Shaping a minibinder against a Vibrio CHAD domain

The starting design is an 81-residue minibinder that lays two helices across the helical surface of its target, a CHAD domain-containing protein from Vibrio. Every structure and binding outcome here comes from prediction, not measurement.

Target: MASLAYQAHCAVVRNSLERTKQYDLLKNDIELVTFANQKIADQFRKVNNSQRKISPASKDDVIHTLRIKCKALRYLLECFSALYPAQQHKENVQQLKLLQDKLGNFNDTSTQIAFFTQLRKDKRYNKPDRQVLKSLIKQIKQAHEQSRQSTLLRLKSFDSFINDASTLEIYR

Starting binder: SNLIEDYSLPKKKKKKKEAVKILKIMEDILEELEELLKKYQERVKQLKPPNDEANKSIGKKIAIIKALSKRIEELEEMIAQ

This is the structural model for those sequences.
């Protein structure tokens, strides 16, 4: 029969091993959050780099590139949402969604202009129909320019939001 | 009506091109996350005896991989349309 002193020693060793297992599990959870932080921060950096290139004269492709990067960022934030404080994380997602809505509207009118411009060249349509298309294209171009201005304004708000010192701290 | 039907095809084509670009970003991230899971599972195998807390931590990684995989499947469906 093992002595009480031996049994007490075994209990001390067992408790130390269990604390080591908990430390390893905490380390693994830290590694998951560290991975998520790195991917989210990298995608935020890509969005920031893309938006800093945008001016009132920017071609539609530059703005469409930003839209794609914003969608990828939103998907990452949604996939990792359980790792972060819900209030700040949801606010960050909401701000991104407001920007994506503007980028979506800009993309819609850009696509419409390209489509109807190509249709106007199509010989299947007679001259009166092609004149209606010309008028329609002019109206869509006006809406597209309004959408550009609305997008540029939203970009300024988004830039101010994400560059506030506390906004992205949860991803560090 | 014929103009409306003609517009829907180029809109789908542009959405497919967009989905391809997003898909590549998501697949690269999924691959790295799966590698992290493999490393974690190997470390857990070295812990004796089996550990319920380690299994729960593996479950968190698997749940995130499943969420990311589901988003990838949605993008692939959009491309296939």
């Amino acid at each position: 029969m093992a002595s009480l002193a031996y049994q007490a020693h075994c209990a001390v060793v067992r408790n130390s091993l269990e604390r080591t297992k908990q430390y390893d599990l905490l380390k693994n959870d830290i590694e998951l959050v560290t991975f998520a932080n790195q991917k989210i921060a990298d995608q935020f950096r890509k969005v920031n780099n893309s938006q800093r290139k945008i001016s009132p004269a920017s071609k539609d492709d530059v703005i469409h590139t930003l839209r794609i990067k914003c969608k990828a960022l939103r998907y990452l934030l949604e996939c990792f949402s359980a790792l972060y404080p819900a209030q700040q994380h949801k606010e960050n997602v909401q701000q991104l969604k407001l920007l994506q809505d503007k980028l979506g509207n800009f993309n819609d009118t850009s696509t419409q202009i390209a489509f109807f411009t190509q249709l106007r060249k199509d010989k299947r349509y007679n001259k009166p129909d092609r004149q209606v298309l010309k008028s329609l294209i002019k109206q869509i171009k006006q809406a597209h320019e309004q959408s550009r201005q609305s997008t540029l304004l939203r970009l300024k708000s988004f830039d101010s939001f994400i560059n506030d010192a506390s906004t992205l701290e949860i991803y560090r | 009506s014929n103009l409306i039907e003609d517009y829907s095809l180029p809109k789908k084509k542009k959405k497919k091109k967009e989905a391809v670009k997003i898909l590549k970003i998501m697949e690269d991230i999924l691959e790295e996350l799966e590698e992290l899971l493999k490393k974690y599972q190997e470390r857990v195998k070295q812990l004796k005896p089996p550990n319920d807390e380690a299994n729960k931590s593996i479950g968190k990684k698997i749940a995130i991989i499943k969420a990311l995989s589901k988003r990838i499947e949605e993008l692939e469906e959009m491309i296939a349309q």

The binder's first helix runs from target F115, past the basic R67 and K71, over Y75, L76 and F35, to L25 and N28. Its second helix covers target L32, C79, F80 and L83. Each step mutates the incumbent, the best design so far, and is judged against it.

1. The first step pairs I22Y with Y40L. Binder I22 nestles against target K71, A72 and Y75, while Y40 rests on target L25 and N28. Predicted binding is severely impaired. No reliable pose emerges, so contacts cannot explain the loss, though tyrosine may be too bulky for the space beside target A72.

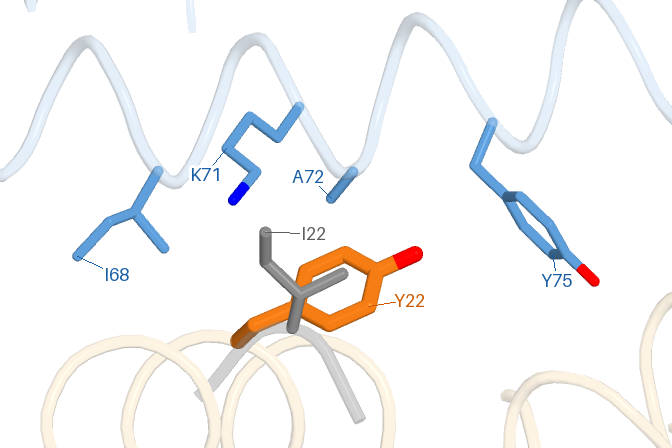
I22Y near target I68, K71, A72 and Y75, with the old side chain gray, the new one orange and target residues blue. These views use one predicted model apiece and draw its polar contacts as dashes; the text goes by what most predictions agree on, which may be fewer bonds.

2. K21V and A54W change residues that touch target I68 and L25, respectively. One would expect this variant to bind far more weakly than the incumbent. Both replacements keep those partners, leaving the drop largely unexplained. Tryptophan may be hard to accommodate where alanine sat.

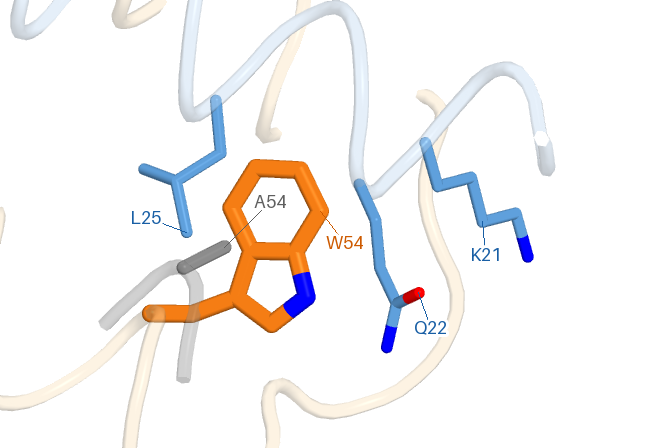
A54W near target K21, Q22 and L25, with the old binder laid onto the new pose.

3. K21Y revisits the contact with target I68, and I29W replaces a residue lying against target F35, K39 and L76. The pair is likely a wash, so the incumbent stays. Binder Y21 still meets target I68, but W29 gives up target F35, and binder M26 loses target A72 and L76. Extra bulk seems to buy nothing here.

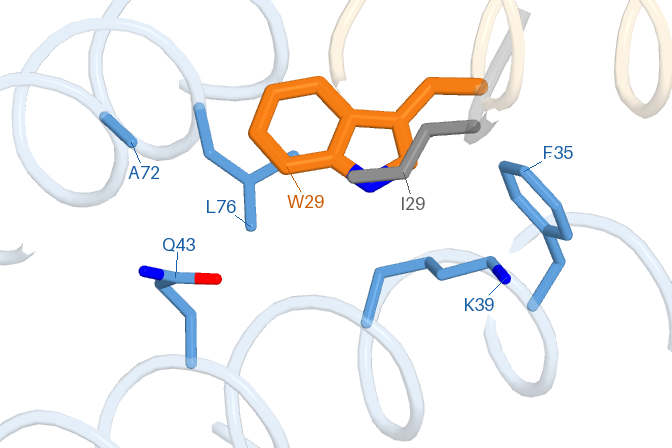
I29W among target F35, K39, Q43, A72 and L76.

4. Next come Y7W and E18L. Binder Y7 touches target T111, Q112 and F115, and E18 forms salt bridges with target R67 and K71 beside I68. Predicted affinity declines. Leucine keeps target I68 but cannot pair with the charges, a plausible cost. Binder W7 also loses target T111, and K14 drops its hydrogen bonds to target H64 and N107.

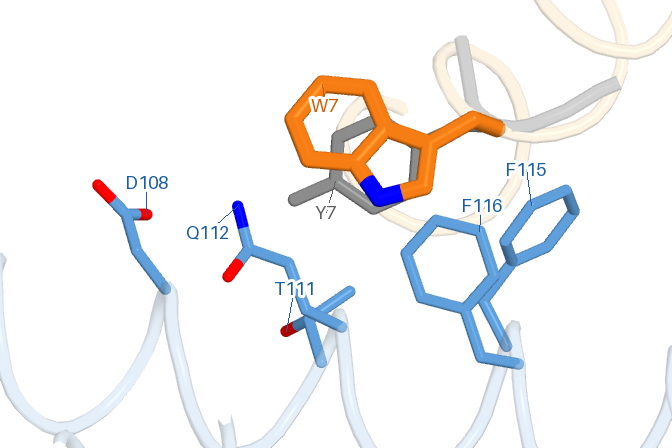
Y7W beside target D108, T111, Q112, F115 and F116.

5. Y7V shrinks the tyrosine next to target F115, and I22K changes the residue against target K71, A72 and Y75. Modelled binding is badly impaired. There is no trustworthy pose to inspect, but burying a positive charge beside target K71 is a reasonable suspect.

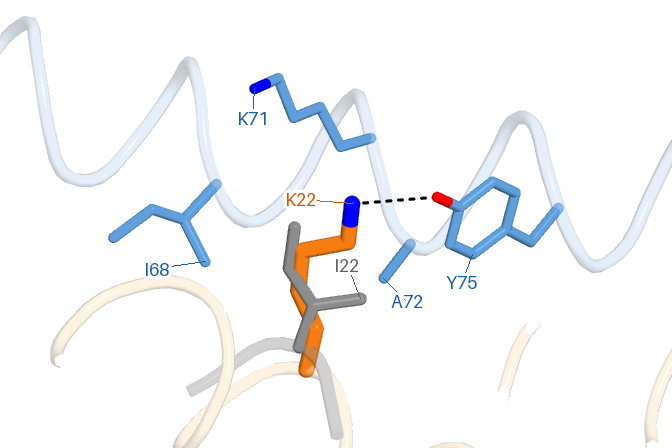
I22K near target I68, K71, A72 and Y75.

6. E53D alters a residue with no stable target contact, and A54G removes a methyl group that touches target L25. The variant is expected to bind more weakly. Both new residues merely graze target L25. Glycine may sacrifice helix stability as well as contact.

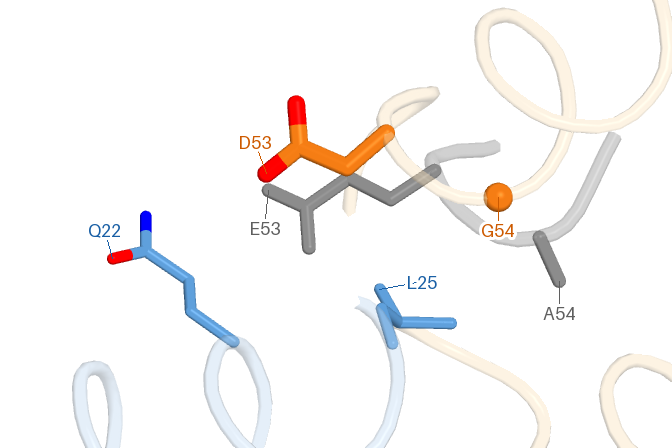
E53D and A54G beside target Q22 and L25.

7. K14M replaces the lysine that hydrogen-bonds to target H64, N107 and T111, while E18K reverses the charge facing target R67 and K71. This is likely a setback. Methionine only brushes target T111, and the new lysine sits close to the like-charged target R67. Lost hydrogen bonds and repulsion could both contribute.

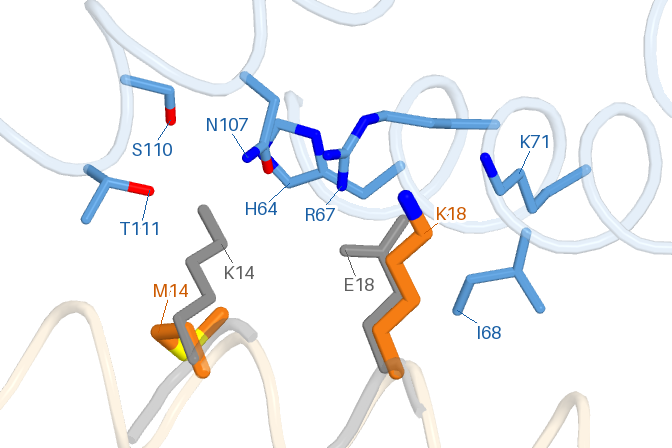
E18K and K14M near target H64, R67, I68, K71, N107, S110 and T111.

8. K14L replaces the same hydrogen-bonding lysine, and K48F changes a loop residue that skims target K21. Predicted affinity falls steeply. The binder shifts, leaving L14 at the fringe of target R67 and K71 and F48 without a steady partner. The lysine's polar tip may help hold the first helix in place.

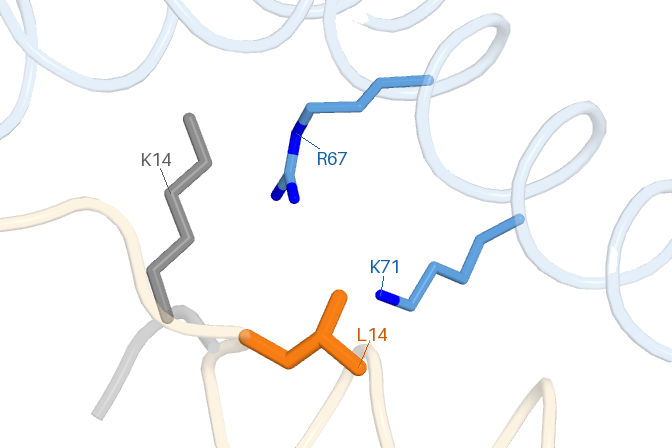
K14L near target R67 and K71, with the old binder laid onto the new pose.

9. P10F replaces a proline touching target F115. R43K changes an arginine that hydrogen-bonds to target N28 and pairs with E31. Predicted binding improves, and this becomes the incumbent. Binder F10 spreads across target T111, A114 and F115, whereas K43 hardly reaches target N28. The broader nonpolar contact is the likelier cause, though neither mutation is tested alone.

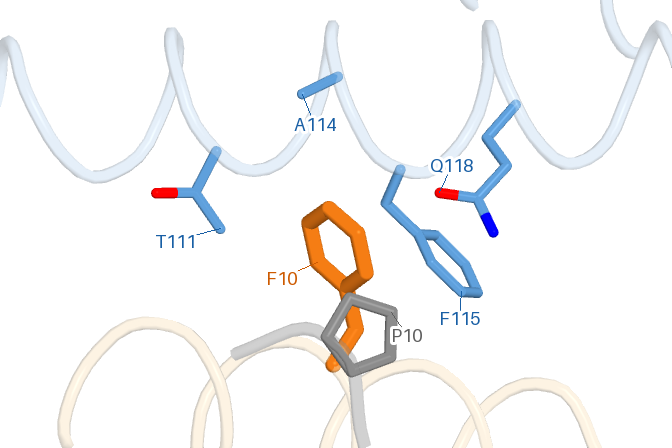
P10F against target T111, A114, F115 and Q118.

10. Y7L changes a residue now touching target Q112 and F115, and I29T changes the one against target F35, K39 and L76. One would expect tighter binding, so both are carried forward. Binder L7 keeps target F115, while T29 retains the old partners and adds target F80. Smaller side chains may let the helix settle better.

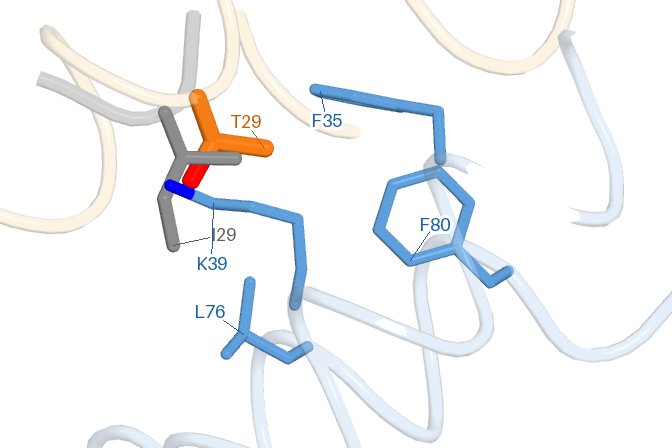
I29T among target F35, K39, L76 and F80.

11. K14N shortens the residue still hydrogen-bonded to target T111, and I64Y enlarges one touching target L32, F80 and L83. The pair is likely a step backward. Binder Y64 adds target C79, but N14 loses the hydrogen bond and I22 slips off target I68 and A72. Asparagine is polar, yet perhaps too short.

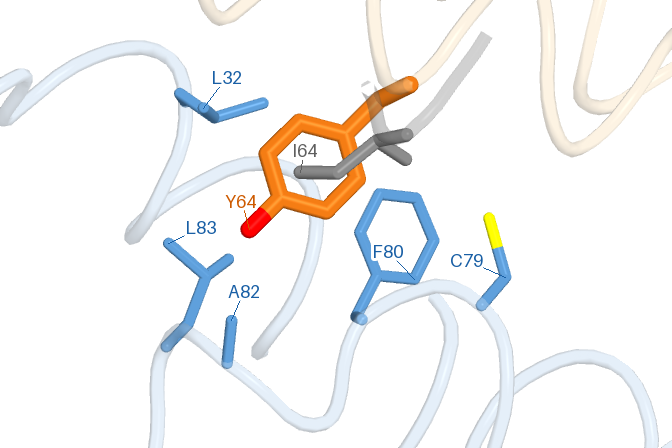
I64Y among target L32, C79, F80, A82 and L83.

12. L7E puts a charge at the contact with target F115, and L47I changes a loop residue just within reach of target K21 and L25. Predicted affinity holds level, and neither is kept. Binder E7 still lies against target F115, and I47 meets target L25. Position 7 apparently need not be hydrophobic.

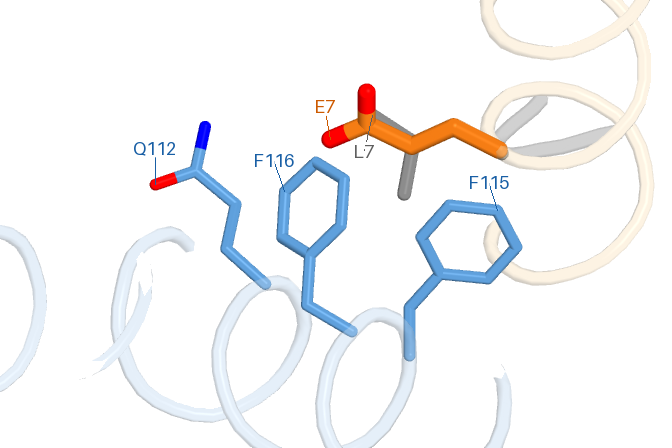
L7E beside target Q112, F115 and F116.

13. E32V replaces a glutamate that touches target F35 and pairs with K39. I64F returns to the site against target L32, F80 and L83. Modelled binding is preserved, and the incumbent stands. Binder F64 adds target C79 and A82, while V32 keeps target F35 without the salt bridge. Gain and loss may cancel, or both may matter little.

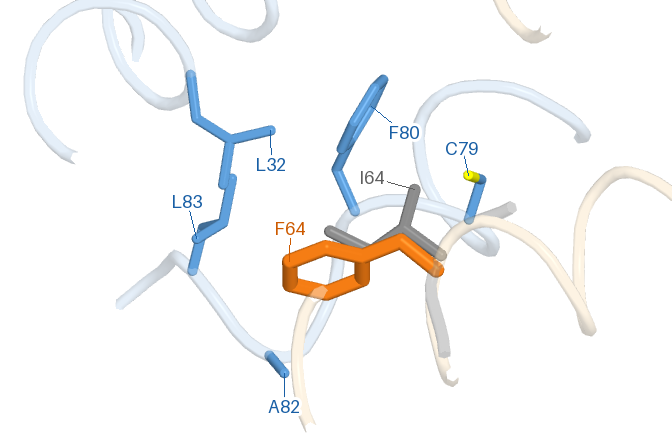
I64F among target L32, C79, F80, A82 and L83.

14. L36F and Y40W enlarge neighbors that rest on target F35 and on target L25 and N28, respectively. The variant is expected to bind much more weakly. Binder F36 trades target F35 for E31 and L32, W40 keeps its partners, and I64 loses target L32. Bigger rings one turn apart may crowd this patch.

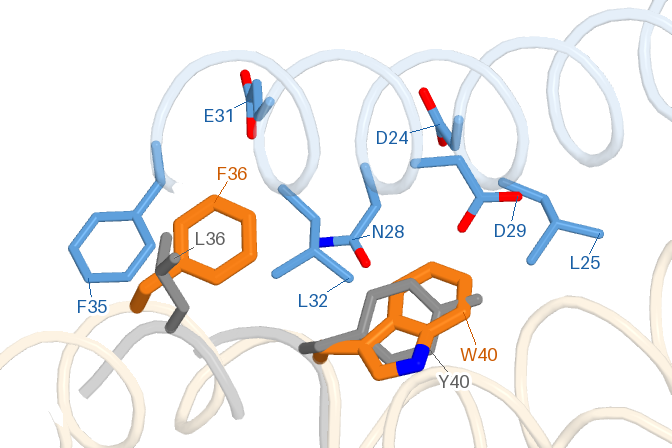
L36F and Y40W near target D24, L25, N28, D29, E31, L32 and F35.

15. K14Y replaces the hydrogen-bond partner of target T111. R71G removes a side chain that lies on target Y75 and pairs with E78, close to the like-charged R74. This is likely a setback. The pose moves, binder Y14 bonds to target N107 instead, and G71 scarcely reaches target Y75. Losing the arginine's contacts may outweigh any relief from repulsion.

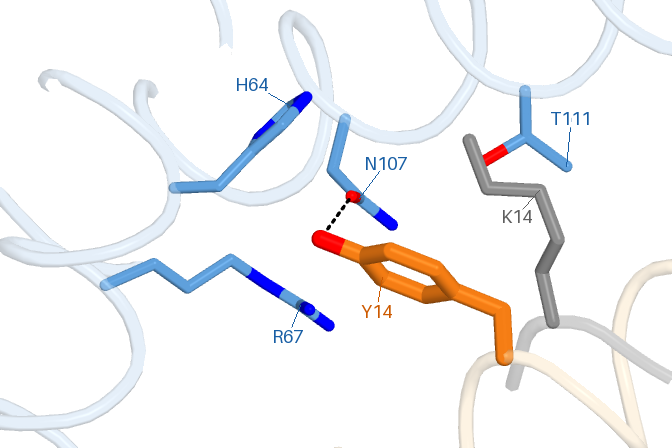
K14Y near target H64, R67, N107 and T111.

16. L33F enlarges a residue touching target F35, and K43R restores arginine where lysine just grazes target D24 and N28. Predicted affinity rises, making this the incumbent. Binder F33 reaches target L32, F35 and F80, and R43 now forms a salt bridge with target D24. Either could drive the gain, which comes despite binder E32 losing its salt bridge to target K39.

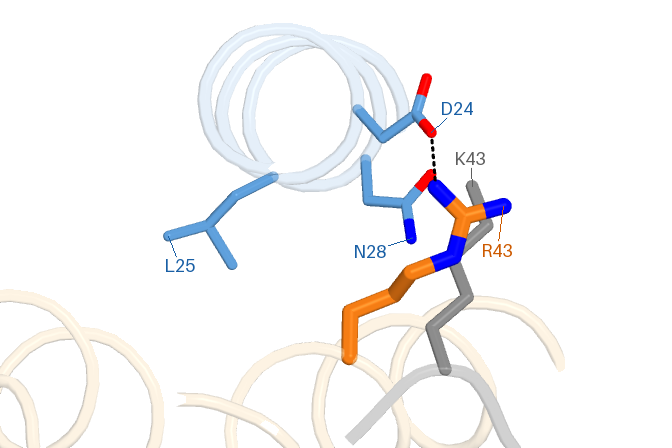
K43R beside target D24, L25 and N28.

The best design is the one from step 16, with a confidently modelled interface and far better predicted binding than the start. It carries Y7L, P10F, I29T and L33F, with position 43 back at arginine.

Final binder: SNLIEDLSLFKKKKKKKEAVKILKIMEDTLEEFEELLKKYQERVKQLKPPNDEANKSIGKKIAIIKALSKRIEELEEMIAQ

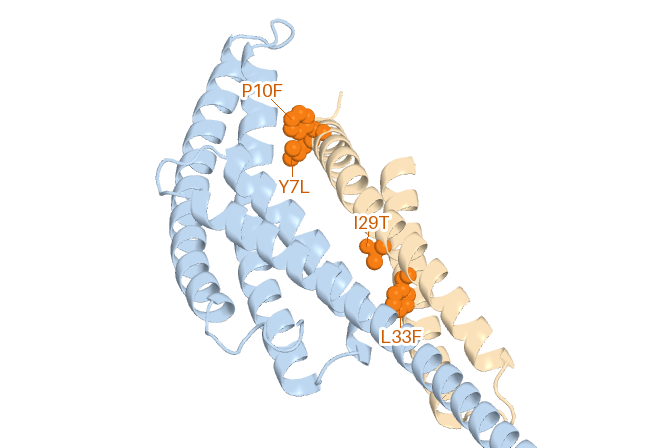
The final complex, with the target pale blue, the binder pale orange and side chains that differ from the start as orange spheres.

What does this target want? Because mutations come in pairs, single-position preferences are inferences. The predictions favor phenylalanine at binder position 10, over target T111, A114 and F115, and at 33, against target L32, F35 and F80. They favor a compact threonine at 29, isoleucine at 22 beside target A72, and keeping L36, Y40 and A54. Position 7 accepts leucine or glutamate, and 64 accepts isoleucine or phenylalanine.

Around that core, the predictions favor matched polar partners: binder K14 for target T111, E18 for target R67, R43 for target D24, and R71 for target E78. They argue against replacing K14 or I22, putting positive charge near target R67 and K71, introducing glycine into the second helix, and adding bulky rings at 36, 40 or 54.